# Designing a nanobody against a dienelactone hydrolase domain-containing protein

The target, a dienelactone hydrolase domain-containing protein from Nitrincola: MTKIITQTIDNLKFSHQYVHATNTKTPKTLLLYPTWAGITEFEQKTAHKMADLGWNVWIIDVFGQDTDLSDLDNRRRAMNKILSDYEQLQKRLRAFAKFALQQDENSGYASVMGYCLGGLCAIQSTLWVEEVIQGVSLHGLLNFPKPAISLQNKSLLILNGASDPMVSIDDIAHIRDYLNTMNIDWTFVDLGHAMHSFAIPDANSPERGVAYLLSADRKSWYYLVSFLNTQK

The starting nanobody, numbered sequentially like the target: EVKLVESGGGLVQPGGSLRLSCAASGSISDFVLIGWYRQTPGKQRDLVADINYKDTLIYGDSVKGRFTISRDNTKNTVYLQMNSLKPEDTAVYYCYGQGRGFFTYWGQGTQVTVSS

Here is the predicted structure of the unmutated complex.
Amino acid sequence: MTKIITQTIDNLKFSHQYVHATNTKTPKTLLLYPTWAGITEFEQKTAHKMADLGWNVWIIDVFGQDTDLSDLDNRRRAMNKILSDYEQLQKRLRAFAKFALQQDENSGYASVMGYCLGGLCAIQSTLWVEEVIQGVSLHGLLNFPKPAISLQNKSLLILNGASDPMVSIDDIAHIRDYLNTMNIDWTFVDLGHAMHSFAIPDANSPERGVAYLLSADRKSWYYLVSFLNTQK
Amino acid sequence: EVKLVESGGGLVQPGGSLRLSCAASGSISDFVLIGWYRQTPGKQRDLVADINYKDTLIYGDSVKGRFTISRDNTKNTVYLQMNSLKPEDTAVYYCYGQGRGFFTYWGQGTQVTVSS
């Protein structure tokens, strides 16, 4: 039920997946940023749920169609490459949002959401892409460079696992200080007992700090839907 | 940026012992995972042993009972004591760590050869 739509950026091809909105005559544009595993059944199911709520959903191929994510070593290398070059990431995030809005024939703004690595992408997109006015991060990575932000009228919802070892107390303090000094409307929710990947049903490596938690998944879903619906 | 440097590899007879060391250029106390992988030619890297953020020791099935992982945070060093070595333990041994934010660090590897 998803369509593959290819975008070229700097001679690299990105094979996004698209789900058109249902139950609305005035669909809004949503970019969904995946985990480090790329676009999987999880993202496709999430996109259909958001499409049923009136969103045109673009599941973003952040790594590019030619990136091999078939094993853990390849995923580690691909993610390390993204995390080592934030200027390239920001360039891609701008291109992704502009492409989605153009394809949707939407002259307004986009919203973004993402899980894990995709949570970091959602935050970065909201902070650095003019056309993105709101973003949601679920168990996202919060350690990234924090230069001054000049863009206005942004809102962020950060849904964090309180037991997520990938996010330190210092990371939380730093991002809160950063967002507080910028003109960002931010909300930070710390979900008790939740580890990394608390919203991913197949996550089951608690000894490595990665585990699904039903209560956190349900709460985070209600919060993110409520937040995204504030876009008119 | 943390750099990881392995030492202690070499040639040993079957049934012998070796101790590998991994020295870190910075603090490893806040790593989510720190430990050892090994790779034989033509195969993917396999978990040997690691220490998680709760100080739980995790061993691969093929080395359990023979290998012991430990660390000294004051020296930023991780050790792998390898006893009762077998020819199938022949591999390049890599120190690895996973910091916060999923970023991983790998050493250059040290060769361990178990041969009569």

All structures and binding effects here come from computation rather than measurement.

## The CDR3 glycine and CDR2

What happens when the nanobody's CDR3 receives the replacement G101D?

Prediction: The modelled interaction gets weaker. In the starting design, Gly101 makes a backbone-to-backbone hydrogen bond with Met166, in a target loop. With aspartate, no reliable binding pose emerges. Glycine allows close approach and unusual backbone angles, and either may matter here. The starting design remains the current lead.

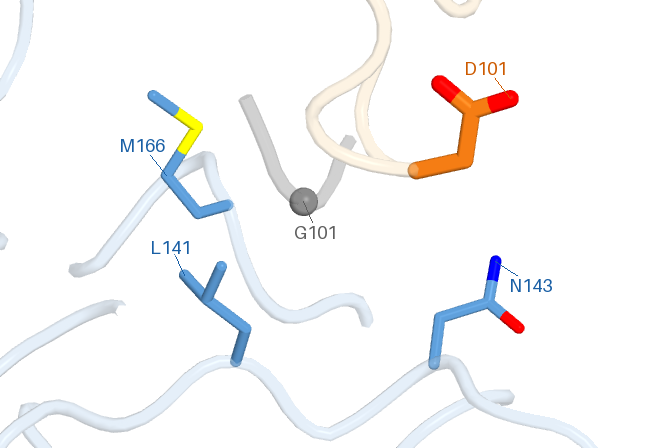
G101D is shown near target Leu141, Asn143 and Met166, with the old side chain gray, the new one orange and the target's residues blue. Throughout, dashed lines are the polar contacts of just the one model drawn; a bond that most other predictions lack is treated as absent in the text.

How does I58T, in CDR2, compare with the current lead?

Prediction: This candidate is a poorer predicted binder and is set aside. The nanobody's Ile58 rests against target Glu207. Threonine is also branched, but smaller and more polar, so it may offer too little nonpolar surface. That is tentative, because the candidate's position on the target is uncertain.

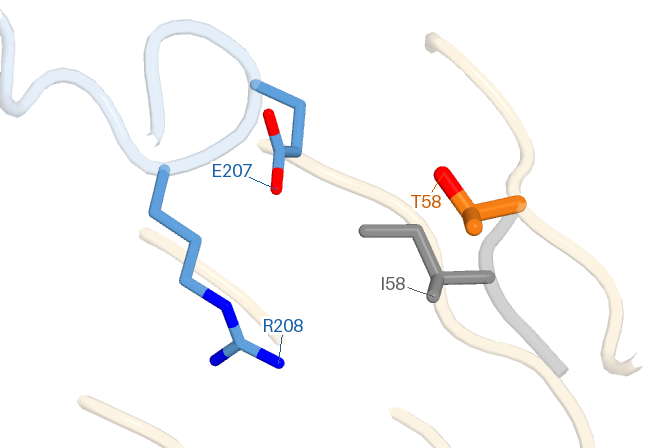
I58T is shown beside target Glu207 and Arg208.

What does N52S do in the same loop?

Prediction: Predicted binding is greatly improved, and this candidate becomes the current lead. Like asparagine, the nanobody's Ser52 hydrogen-bonds to the backbone of target Glu207. Contact with that glutamate also passes from binder Ile58 to Thr56. A shorter side chain making the same bond may let CDR2 settle closer, although these modest changes do not fully explain so large a gain.

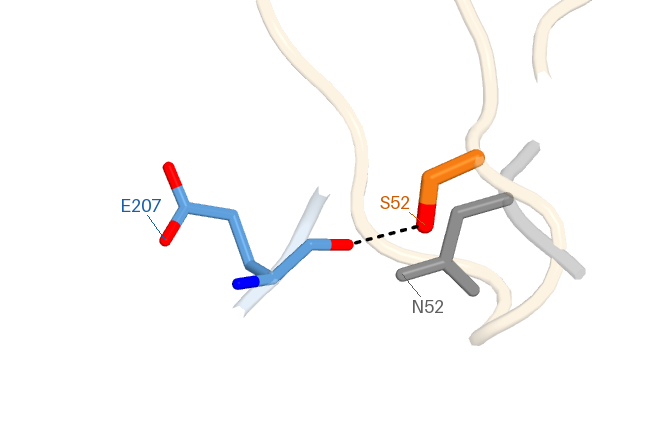
N52S is shown with target Glu207.

## Around CDR3 position 103

How does K54L/F103I, spanning CDR2 and CDR3, fare?

Prediction: It comes out far behind in the prediction and is dropped. In the nanobody, Leu54 leans on target Glu207, which lysine only grazed. However, Phe103 lay against Asn80 and Leu83 on a target helix, whereas Ile103 merely brushes Asn143. Binder Tyr53 also loses contact with Arg208, Phe102 with Trp36, and Thr104 loses its backbone hydrogen bond to Asn80. This candidate alone cannot show which replacement is responsible.

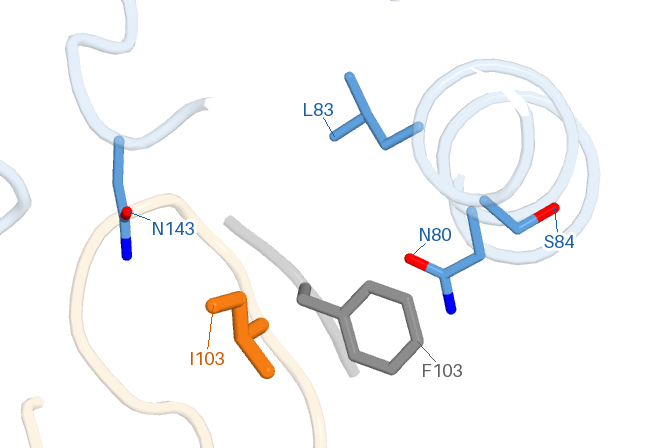
The F103I replacement of this pair is shown with target Asn80, Leu83, Ser84 and Asn143.

What about F103I by itself?

Prediction: The nanobody is predicted to bind much more weakly, so Phe103 stays. Isoleucine loses target Leu83 and hardly reaches Asn80, and a new contact between binder Arg100 and target Met166 does not compensate. Hydrophobicity alone seems insufficient: the helix probably needs the ring's reach and broad face. F103I could therefore account for the previous result, leaving the effect of K54L unknown.

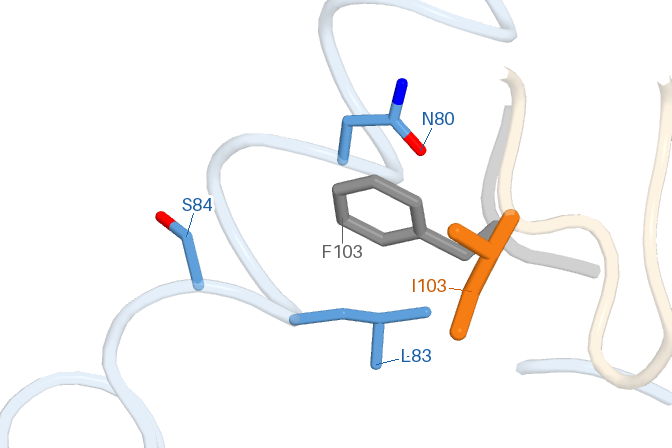
F103I is shown against target Asn80, Leu83 and Ser84.

What is the effect of G101L/F103H, both in CDR3?

Prediction: The modelled interaction gets much weaker, and the current lead is kept. These replacements alter both the glycine bonded to target Met166 and the ring lying on Asn80 and Leu83. Leucine adds bulk, while histidine offers a smaller, more polar ring. Either could be harmful, but their effects are not separated and there is no trustworthy pose to inspect.

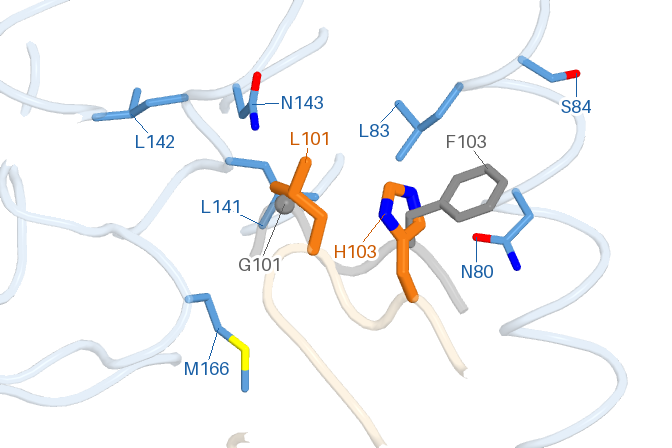
G101L/F103H is shown among target residues including Asn80, Leu83, Leu141 and Met166.

## The target loop around Arg208

Where does L33I/T56S, in CDR1 and CDR2, leave the design?

Prediction: It is a better predicted binder and takes over as the current lead. The nanobody's Ile33 touches target Arg208, as leucine did. Ser56 keeps threonine's contact with Glu207 and adds a backbone hydrogen bond to Arg208. Elsewhere, binder Ser52 meets Arg208, Lys54 meets Glu207, and framework Arg45 forms a salt bridge with target Asp73. Removing threonine's methyl group may let the loops fit more closely, but neither replacement can be credited alone.

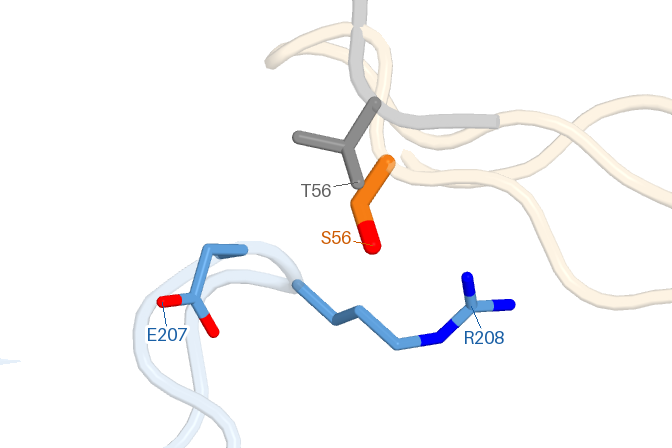
The T56S replacement of this pair is shown with target Glu207 and Arg208.

How does the interface respond to D50K in CDR2?

Prediction: Predicted binding is sharply reduced, and Asp50 is retained. This binder aspartate forms a salt bridge with target Arg208. Lysine reverses the charge, presumably turning attraction into repulsion, though the candidate yields no dependable pose in which to check this.

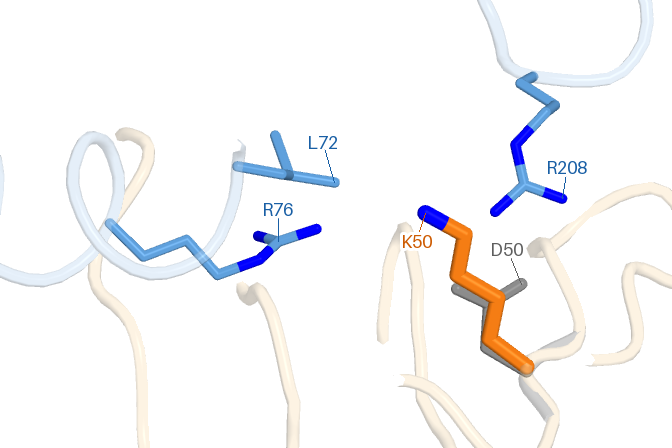
D50K, laid onto the earlier design's pose, is shown with target Leu72, Arg76 and Arg208.

What follows from Y53F/T104Q, in CDR2 and CDR3?

Prediction: This pair is a much poorer predicted binder and is not carried forward. Without tyrosine's hydroxyl, the nanobody's Phe53 still covers target Pro165, Arg208 and Gly209. Gln104 still touches Arg76, but trades threonine's backbone hydrogen bond to Asn80 for a different hydrogen bond to that residue. Binder Tyr37 gains hydrogen bonds to Asp73 and Arg76, and Phe103 reaches Asn143, while Arg45 loses its salt bridge with Asp73 and moves away from Arg77. The rearrangement along the helix suggests T104Q as the cause, but Y53F cannot be excluded.

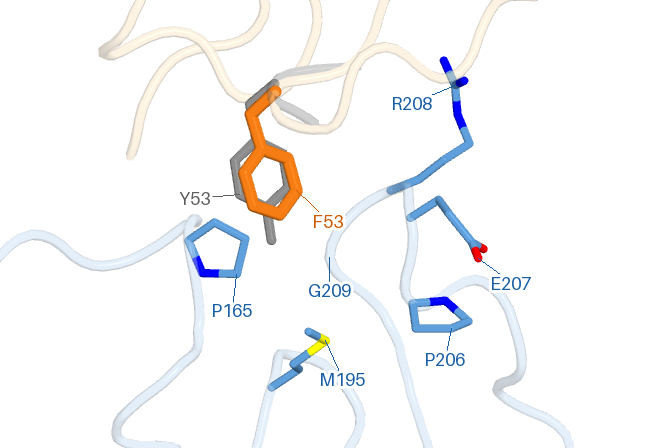
The Y53F replacement of this pair is shown with target residues including Pro165, Arg208 and Gly209.

## CDR3 between the helix and Met166

What does F102M do in the middle of CDR3?

Prediction: The candidate is predicted to bind more tightly and becomes the current lead. The nanobody's Phe102 sits in a hydrophobic pocket formed by target Trp36, Met79, Leu141 and Met166. Methionine keeps these contacts and also reaches Cys116, although binder Gln98 loses a hydrogen bond to target Arg76. A flexible nonpolar chain may follow the pocket's shape better than a rigid ring.

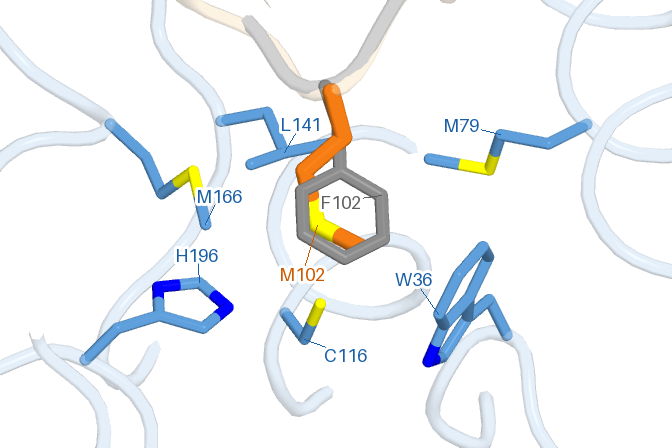
F102M is shown among target Trp36, Met79, Cys116, Leu141, Met166 and His196.

And F103Q, one position along?

Prediction: The modelled interaction becomes far weaker, so the current lead stands. Glutamine gives up the ring's contacts with target Asn80 and Leu83 and only skims Asn143. Binder Met102 also loses Cys116 and Arg45 loses Asp73, despite a new hydrogen bond from binder Tyr96 to target Arg76. Like isoleucine, glutamine seems unable to cover the helix as phenylalanine does.

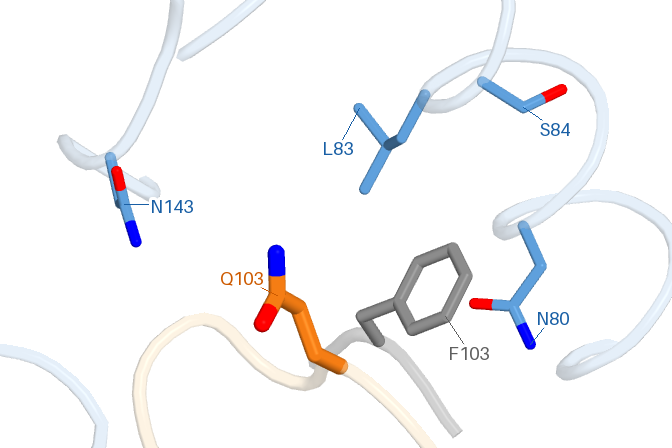
F103Q is shown with target Asn80, Leu83, Ser84 and Asn143.

How does T104R, also in CDR3, perform?

Prediction: It falls well behind in the prediction and is discarded. The nanobody's Thr104 lies against target Arg76 and makes a backbone hydrogen bond to Asn80. Arginine keeps the contact, but loses the bond and brings positive charge close to Arg76. Binder Phe103 also loses Asn80, Met102 loses Cys116, and Arg45 loses Asp73. Repulsion probably contributes, but the same bond vanished in the candidate with neutral glutamine, so length may matter too.

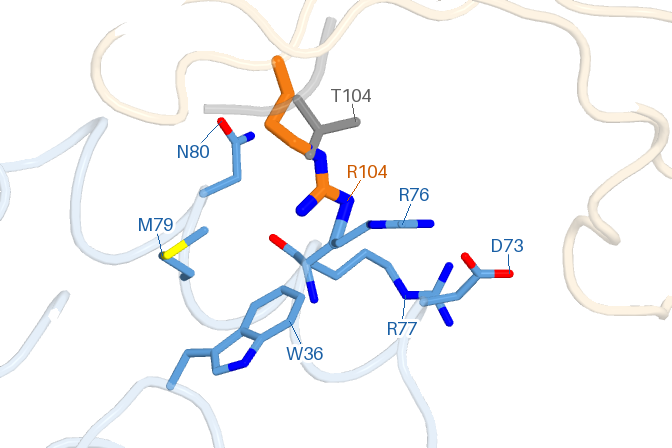
T104R is shown with target residues including Arg76, Arg77 and Asn80.

What comes of G101Y in this loop?

Prediction: Predicted binding is greatly reduced, and Gly101 stays. Tyrosine rests against target Asn143, but the backbone hydrogen bond to Met166 disappears. Together with the candidates carrying aspartate and leucine here, this suggests that adding a side chain prevents the close backbone pairing that glycine allows.

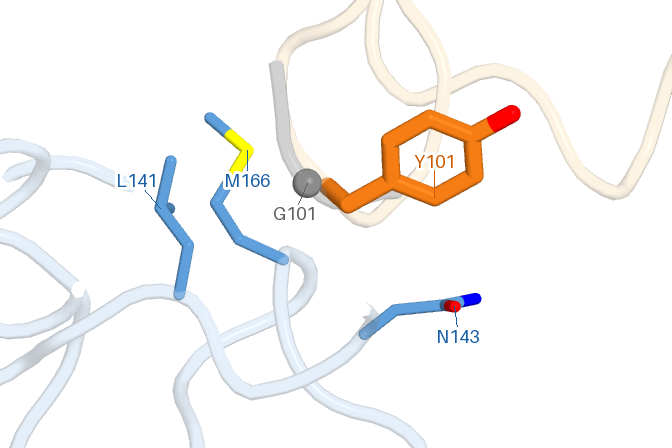
G101Y is shown near target Leu141, Asn143 and Met166.

## CDR2 and the base of CDR3

How does S52Y in CDR2 compare?

Prediction: This candidate is predicted to bind far more weakly and is not kept. Tyrosine touches and hydrogen-bonds to target Arg208, but gives up serine's bond to the Glu207 backbone. The nanobody also loses the Asp50 salt bridge and Ser56 backbone bond to Arg208, along with the Lys54 contact with Glu207. The large ring probably pries this network apart, consistent with serine also outperforming the larger asparagine.

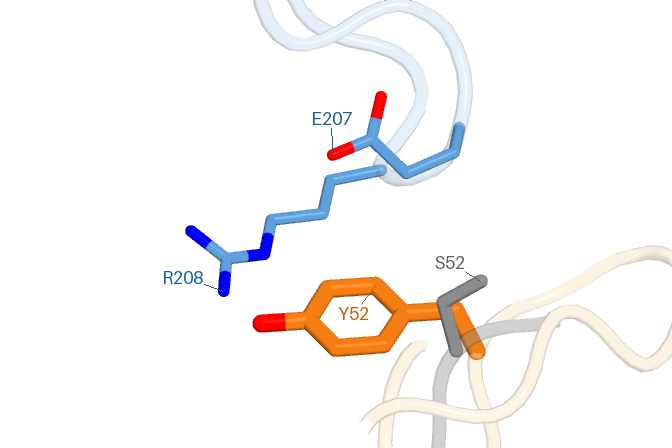
S52Y is shown with target Glu207 and Arg208.

What is the result of S56D, nearby in CDR2?

Prediction: Predicted binding is essentially unchanged, so the current lead keeps Ser56. Aspartate preserves the contact with target Glu207 and the backbone hydrogen bond to Arg208, and adds packing and a salt bridge with that arginine. The cost of shedding water from a charged group, or the nearby negative Glu207, may cancel the benefit.

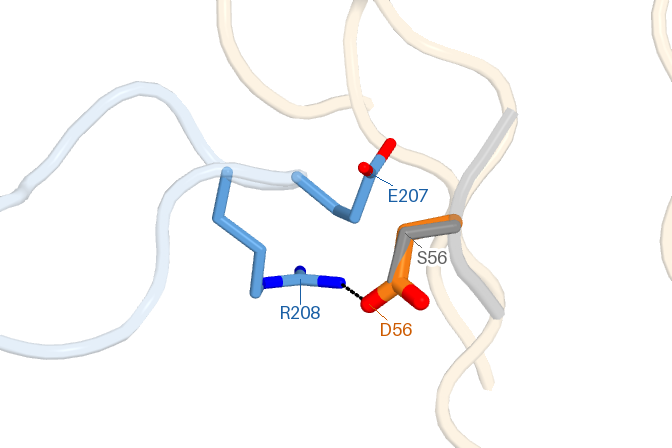
S56D is shown beside target Glu207 and Arg208.

What does Y96T do at the base of CDR3?

Prediction: The modelled interaction stays about as strong, and the replacement is not adopted. The nanobody's Tyr96 leans on target Arg76, whereas the shorter threonine has no lasting contact with the target. Binder Thr104 gains a hydrogen bond to Arg76, so the ring's contact may be either minor or compensated for.

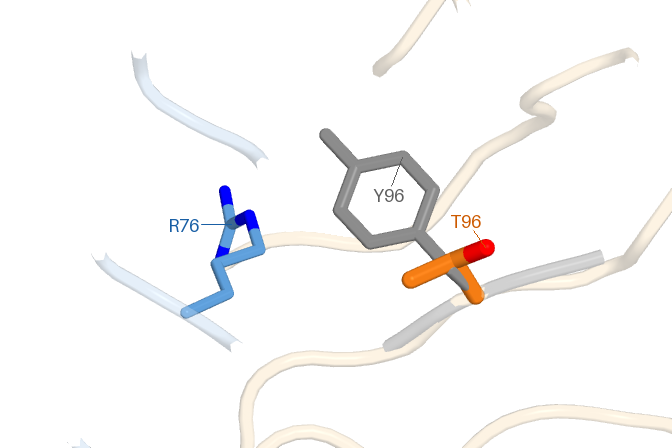
Y96T is shown with target Arg76.

## What this target wants from a binder

The best design combines L33I/N52S/T56S/F102M. It is a far better predicted binder than the starting nanobody, with a confidently modelled interface.

Its sequence: EVKLVESGGGLVQPGGSLRLSCAASGSISDFVIIGWYRQTPGKQRDLVADISYKDSLIYGDSVKGRFTISRDNTKNTVYLQMNSLKPEDTAVYYCYGQGRGMFTYWGQGTQVTVSS

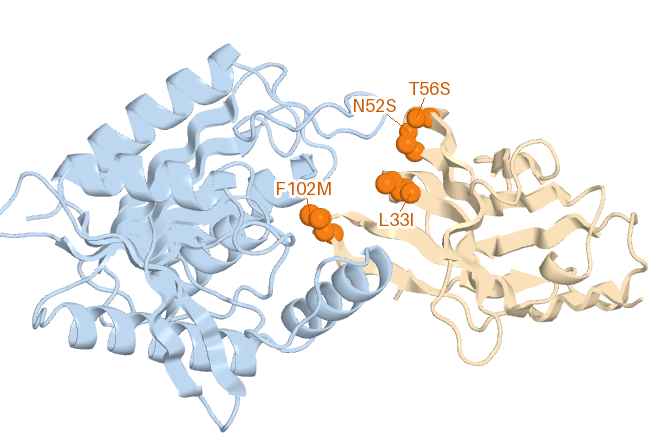
The final complex is shown with the target pale blue, the nanobody pale orange and the side chains that differ from the start as orange spheres.

In the nanobody's CDR3, the predictions favor Gly101 for backbone pairing with target Met166, and flexible, nonpolar Met102 for the pocket lined by Trp36, Met79, Cys116, Leu141 and Met166. Along the target helix, they favor the broad ring of Phe103 on Asn80 and Leu83, and compact, uncharged Thr104 beside Arg76.

In CDR2, they favor negative Asp50 opposite target Arg208, small Ser52 bonded to the Glu207 backbone, and isoleucine over threonine at 58. Binder Tyr53 covers target Pro165, Arg208 and Gly209, although the value of its hydroxyl is unresolved. Ile33 and Ser56 are supported only as a pair. Position 56 also tolerates aspartate, and position 96 tolerates threonine.

The predictions argue against adding a side chain at binder position 101, giving up the ring at 103, adding bulk at 52, or placing positive charge at 50 or 104, next to the target's arginines. They also give little reason to pursue a new contact that displaces the existing backbone hydrogen bonds.